# A minibinder against an actinomycete glyoxalase-like protein

Target, a glyoxalase-like domain-containing protein from Actinomycetes: MGLSHRAPDREGARYRAHTHRSRLYAVILDTPEAEAAQAASFWSAALGAPAKPVPSEPQFTILHDALPGLTTIVQAVDDAPRIHVDIETDDVEAETARLLALGAEQIAQWLECRVLRAPGGHLVCVVPVHSPPEVFEAHARTWPGEAG

Starting binder, 75 residues: MDPYEKLAKGVEWIGTALIKAGTSDEEIVDMMMAKVEASGLDPDEFLRRLQEKYGSIPDTAAILDIAAERLAAAR

The two are predicted to dock like this:
């Protein structure tokens, strides 16, 4: 009987990932390309948030100060309008596992980032911390790694 | 700051956005190669660093393999 035990690897990984932190980092308003500029202008005025295109990536327009601590973006897309979110975390593996256990499905992985589909069809990207440390520390939640 | 690490963070952010938009692997490589060229950094060294760190991740490896093919064909 050829029993290869992979359980130690799985148990070892969960043992080391006992807690981690994450927060909602960004909300992205995916907007058809033809309407993106008008949508950015509308949301800027509606929220009182200055709209600034990202210089090297003009498909992105940041709505500054729309919600303190949260990055809000209008993104030009070649698709129907939708919303997706980015979650930043100090442990991408642990946060991905947590969201999968909650019912998300991983649809892609690019470098450090995981692209997930949440129940309801909304896309979520799990990313390493991009915020200044003080912003992350001020808004992040701590999650237990194991049932405790 | 390591300029290759800075380039990788930019490629990561844009590549993730393109993946969420349903962009093909070939178009993602187009973006990555354009950013490497604009940076003035060595594309072979940049790709080697990404392959060393992320080459075991299937989705990422597929894109990096396309980039490697293009660099090899250009030699």
């Amino acid at each position: 009987m050829g029993l290869s035990h992979r359980a130690p690897d799985r148990e070892g990984a969960r043992y080391r990932a006992h807690t981690h932190r994450s927060r909602l980092y960004a909300v992205i308003l995916d907007t058809p390309e033809a309407e993106a500029a008008q949508a950015a202008s509308f949301w800027s005025a509606a929220l009182g948030a200055p709209a600034k295109p990202v210089p090297s990536e003009p498909q992105f327009t940041i709505l500054h100060d729309a919600l303190p601590g949260l990055t809000t973006i209008v993104q030009a897309v070649d698709d129907a309008p939708r919303i997706h979110v980015d979650i930043e975390t100090d442990d991408v593996e642990a946060e991905t596992a947590r969201l999968l256990a909650l019912g998300a499905e991983q649809i892609a992985q690019w470098l450090e980032c995981r692209v997930l589909r949440a129940p309801g069809g909304h896309l979520v990207c799990v990313v390493p911390v991009h915020s200044p440390p003080e912003v992350f520390e001020a808004h992040a939640r701590t999650w237990p790694g194991e049932a405790g | 700051m390591d300029p290759y690490e800075k380039l990788a963070k930019g490629v990561e952010w844009i590549g993730t956005a393109l993946i969420k938009a349903g962009t093909s692997d070939e178009e993602i490589v187009d973006m990555m190669m354009a950013k490497v060229e604009a940076s003035g950094l060595d594309p072979d060294e940049f790709l080697r660093r990404l392959q060393e760190k992320y080459g075991s991740i299937p989705d990422t490896a597929a894109i990096l393999d396309i980039a490697a093919e293009r660099l090899a064909a250009a030699r």

The site is a set of target strands carrying F60, H84, W110 and C125, bordered by loop residues E57, L111 and E112. Binder helix 1 lies across the strands, while helices 3 and 4 meet the target's Q109–E112 stretch. All structures and binding outcomes here are computed predictions, not measurements. Each variant edits the template, meaning the best design so far.

## Helix 1 across the strands

If T16S is made, the binder is predicted to bind better. Threonine touches the target's C113 and C125, while serine, a methyl group smaller, touches only C113. Binder W13 trades target V54 for I73, and binder M32 reaches target W110, so less bulk may let the binder settle differently. T16S enters the template.

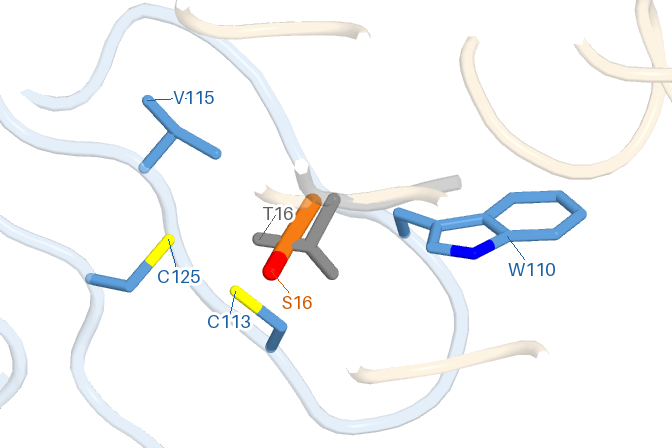
T16S near target C113 and C125, with the old side chain gray, the new one orange and target residues blue. Only one of the repeated predictions is pictured each time, with dashes for its possible hydrogen bonds; some don't hold up in repeat predictions, and the text doesn't count them.

The predicted effect of A21Q on binding is negative. Both side chains rest against the target's V77, and binder W13 regains target V54. These contacts do not explain the decline, though glutamine finds no hydrogen bond to repay confining its flexible side chain.

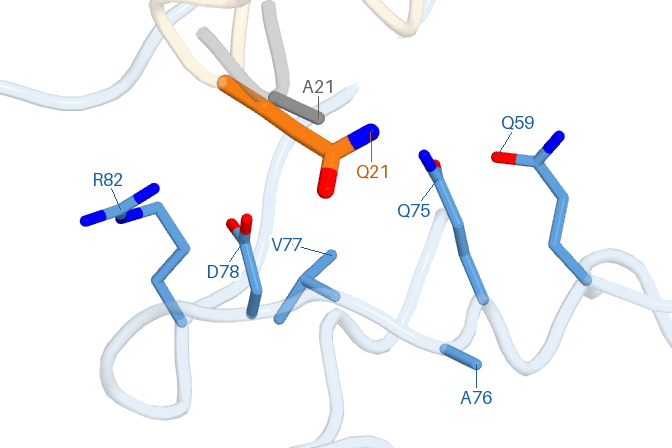
A21Q with target Q75, V77 and R82.

The W13F variant is modelled as about as good a binder as the template. Phenylalanine meets the target's F60 and I73 just as tryptophan does, suggesting that a single aromatic ring covers this hydrophobic patch adequately. The template keeps W13.

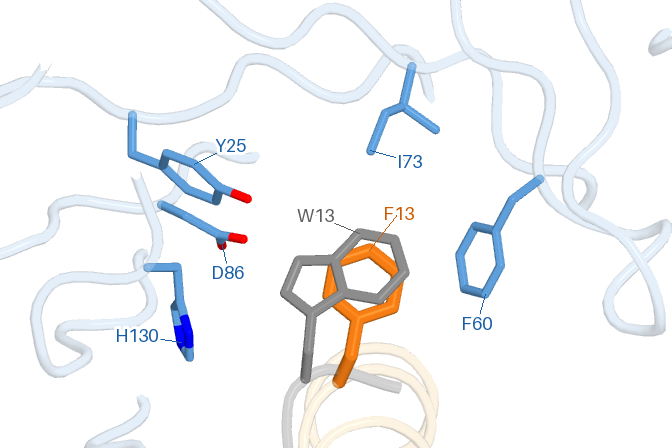
W13F with target F60, I73 and H130.

## Around the target's L111, E112 and C113

With E12R, the binder is expected to bind far worse. In helix 1, E12 lies along the target's L111 and E112 and hydrogen-bonds to the E112 backbone. Arginine yields no reliable model of the complex. It cannot accept a hydrogen bond as glutamate does, which may be the problem.

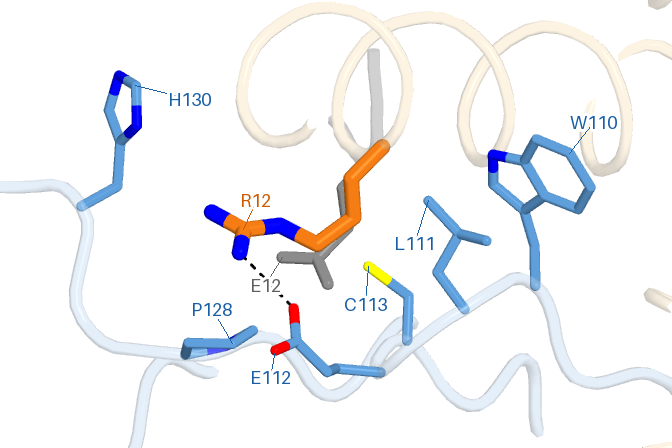
E12R with target L111, E112 and C113.

S16W has a negative effect on predicted binding. Tryptophan extends beyond the target's C113 to V115 and C125, but binder V11 loses its contact with target W110, and E12 loses its backbone hydrogen bond. The large ring probably nudges helix 1 out of position.

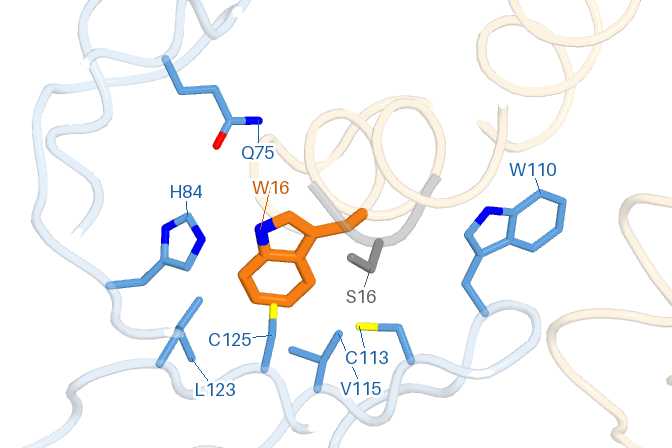
S16W with target C113, V115 and C125.

The E12K variant is predicted to be a far worse binder than the template. As with arginine, no dependable pose replaces glutamate's contacts with the target's L111 and E112. A positive charge might seem to suit acidic E112, but both results suggest that accepting a hydrogen bond from its backbone matters more.

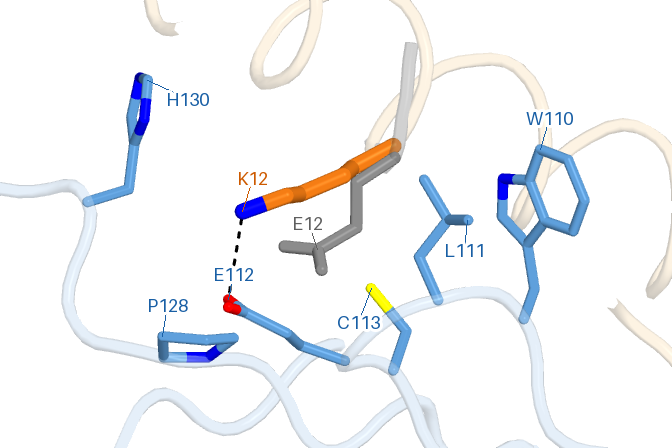
E12K with target L111, E112 and C113.

If Y54W is made, the binder is expected to bind about equally well. On helix 3, tyrosine covers the target's L111 and E112 and hydrogen-bonds to E112. Tryptophan keeps the packing without the bond, and binder E12 now sits near the like charge of E112. The hydroxyl therefore looks dispensable, but the template retains Y54.

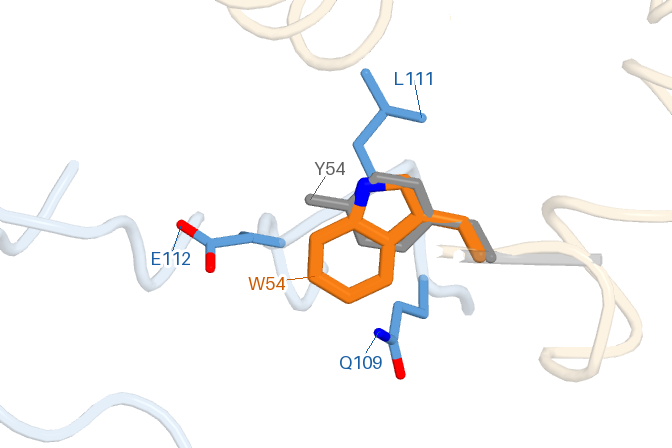
Y54W with target L111 and E112.

The computed effect of S16Y is negative. Serine touches only the target's C113, whereas tyrosine also reaches C125 and V127 and hydrogen-bonds to D86. The added contacts do not account for the decline, but threonine, tryptophan and tyrosine all trail serine, which points to limited room.

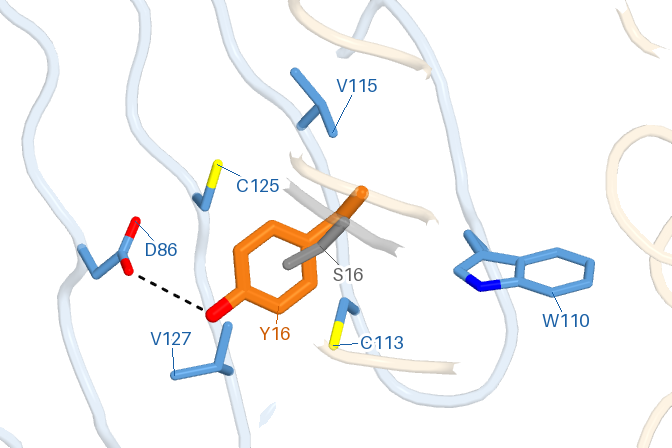
S16Y with target D86, C113, C125 and V127.

Y54L gives a far worse predicted binder than the template. Tyrosine's ring and hydroxyl engage the target's L111 and E112, but with leucine the binder cannot be placed reliably. Since tryptophan is tolerated, the position seems to need a broad aromatic surface that leucine cannot supply.

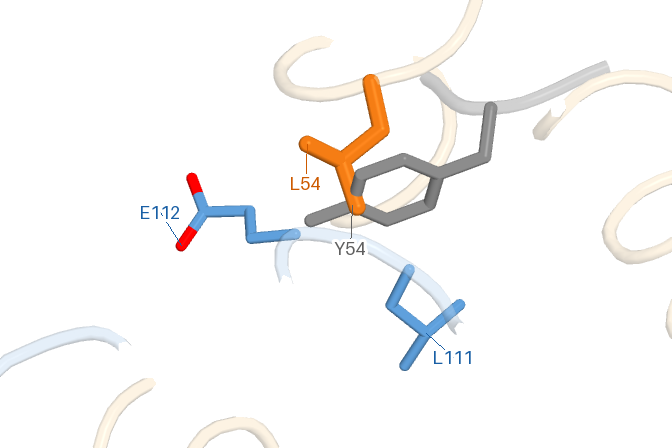
Y54L with target L111 and E112.

## The flanks at the target's F60 and W110

If I14E is made, predicted binding becomes far worse. In helix 1, isoleucine nestles against the target's E57 and F60. Glutamate leaves F60, touches target Q59 and brings its negative charge close to E57. Binder V11 and M32 also lose target W110, although binder I28 gains it. Charge repulsion and lost hydrophobic packing are the likely causes.

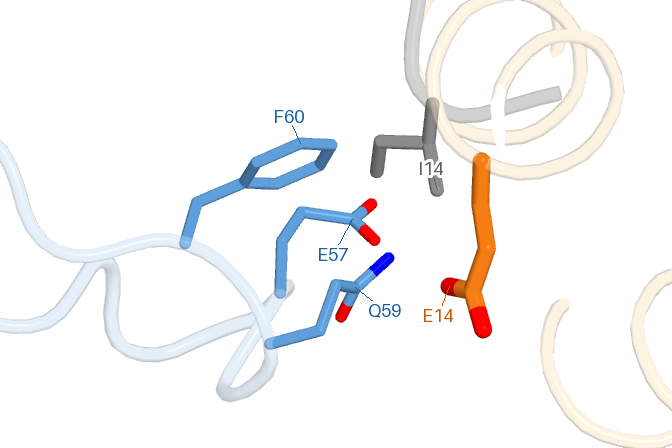
I14E with target E57, Q59 and F60.

The modelled effect of L18T is negative. Leucine only grazes the target's Q59, and threonine, in the new pose, only brushes A108 and V115. The losses lie elsewhere: binder V11 leaves target W110, I14 leaves target E57, and E12 loses its backbone hydrogen bond. Leucine may help position helix 1, a job less suited to a polar, β-branched residue.

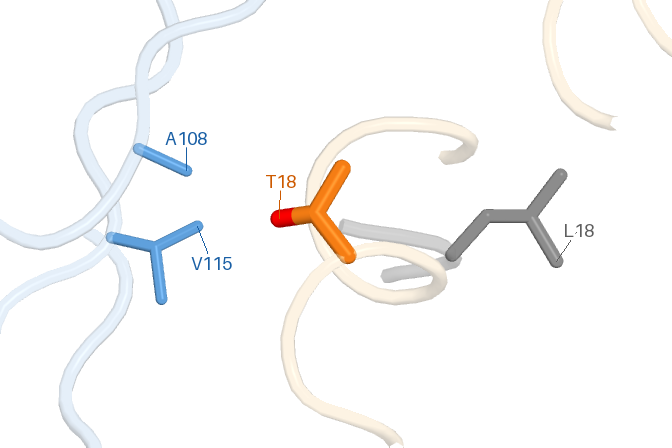
L18T with target A108 and V115, with the old binder laid onto the new pose.

The L64A variant is computed to be a far worse binder than the template. From helix 4, leucine presses against the target's W110, whereas alanine makes no consistent contact with the target. Shortening the side chain probably leaves a gap in the hydrophobic pocket around that ring.

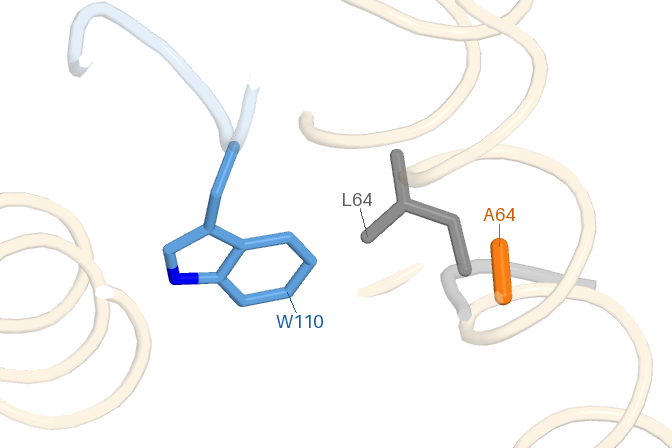
L64A with target W110.

With T60I, the binder is predicted to bind worse. Also on helix 4, threonine touches the target's W110 and hydrogen-bonds to the backbone of Q109 and L111. Isoleucine contacts W110 and L111 but has no hydroxyl to make those bonds. Binder D59 also loses target A108 and its own bond to the Q109 backbone. Binder I28 gains W110, yet packing apparently cannot replace the polar anchoring.

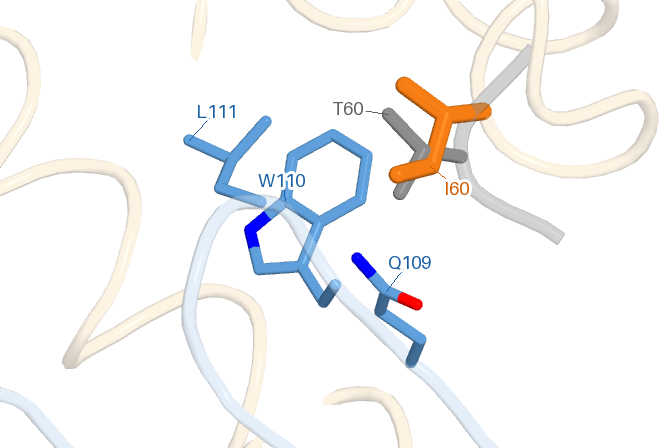
T60I with target Q109, W110 and L111.

## Helix 1 at the target's Q75 and H84

The predicted effect of K20Q is positive. Lysine forms a salt bridge with the target's D86, hydrogen-bonds to H84 and touches V115, L123 and C125. Glutamine gives up D86, V115 and L123, but keeps H84 and C125, adds hydrogen bonds to D30 and Q75, and bonds to R82 through its backbone. Binder E12 also gains target C113. An amide both donates and accepts hydrogen bonds, which may suit this polar cluster better than a positive charge. K20Q joins T16S in the template.

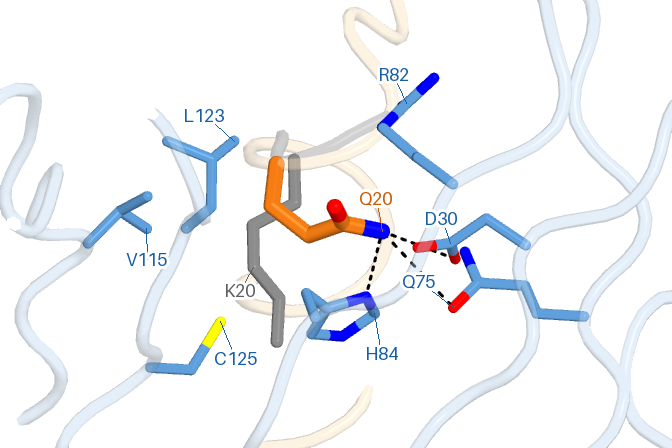
K20Q with target D30, Q75, R82 and H84.

A17S is expected to make a far worse binder than the template. Alanine sits against the target's F60, with its backbone hydrogen-bonded to Q75. Serine keeps F60 but loses that bond, while binder Q20 loses its bonds to target D30 and Q75, and W13 leaves target H130. A new salt bridge from binder K53 to target E112 does not compensate. A hydroxyl here may disturb the neighbouring polar network.

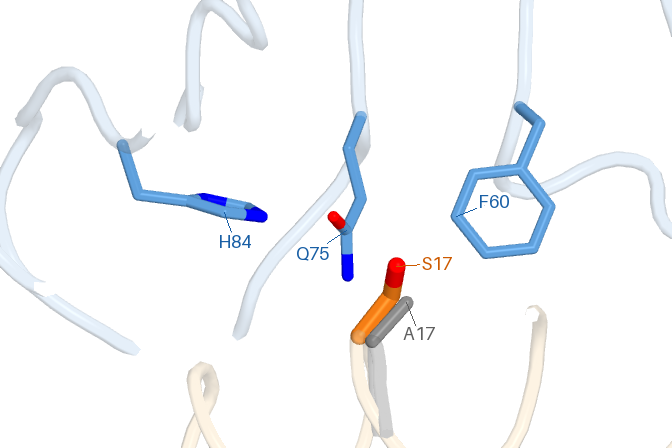
A17S with target F60, Q75 and H84.

If A17L is made, modelled binding is worse. Leucine preserves alanine's contacts with the target's F60 and Q75 and reaches the target's I28. However, binder W13 leaves F60 and touches target Y25, and Q20 bonds to target D86 in place of D30 and Q75. Both edits at position 17 break the same Q20 bonds, suggesting that a small nonpolar residue best maintains the geometry.

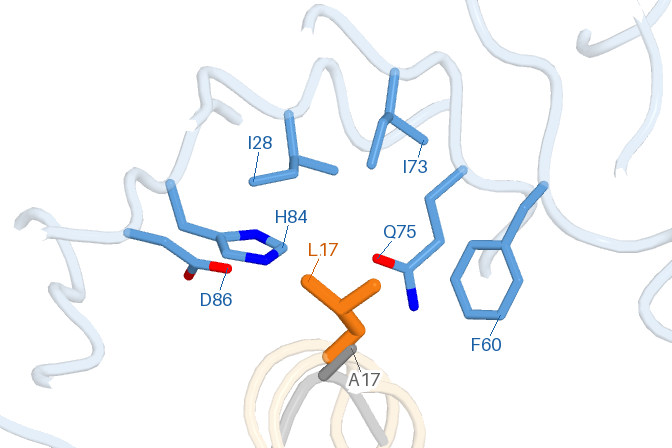
A17L with target I28, F60, Q75 and D86.

## The whole interface

The best design is T16S/K20Q, which has a confidently modelled interface and is predicted to bind far better than the starting binder.

Its sequence: MDPYEKLAKGVEWIGSALIQAGTSDEEIVDMMMAKVEASGLDPDEFLRRLQEKYGSIPDTAAILDIAAERLAAAR

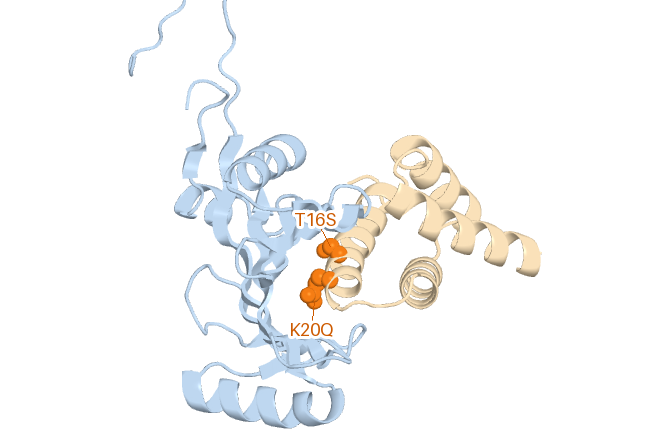
The final complex, with the target pale blue, the binder pale orange and the side chains that differ from the start as orange spheres.

Along helix 1, the predictions favor glutamate at 12 for the target's E112 backbone, an aromatic at 13 and hydrophobic isoleucine at 14 for target F60, and glutamine at 20 for target D30, Q75 and H84. They prefer small residues between these, serine at 16 and alanine at 17, along with leucine at 18 and alanine at 21. On helices 3 and 4, they favor a large aromatic at 54 over target L111 and E112, threonine at 60 for the target's backbone, and leucine at 64 against target W110.

They disfavor positive charge at 12, negative charge at 14, bulk at 16, a larger or polar side chain at 17, removing the hydroxyl at 60, and shrinking 54 or 64.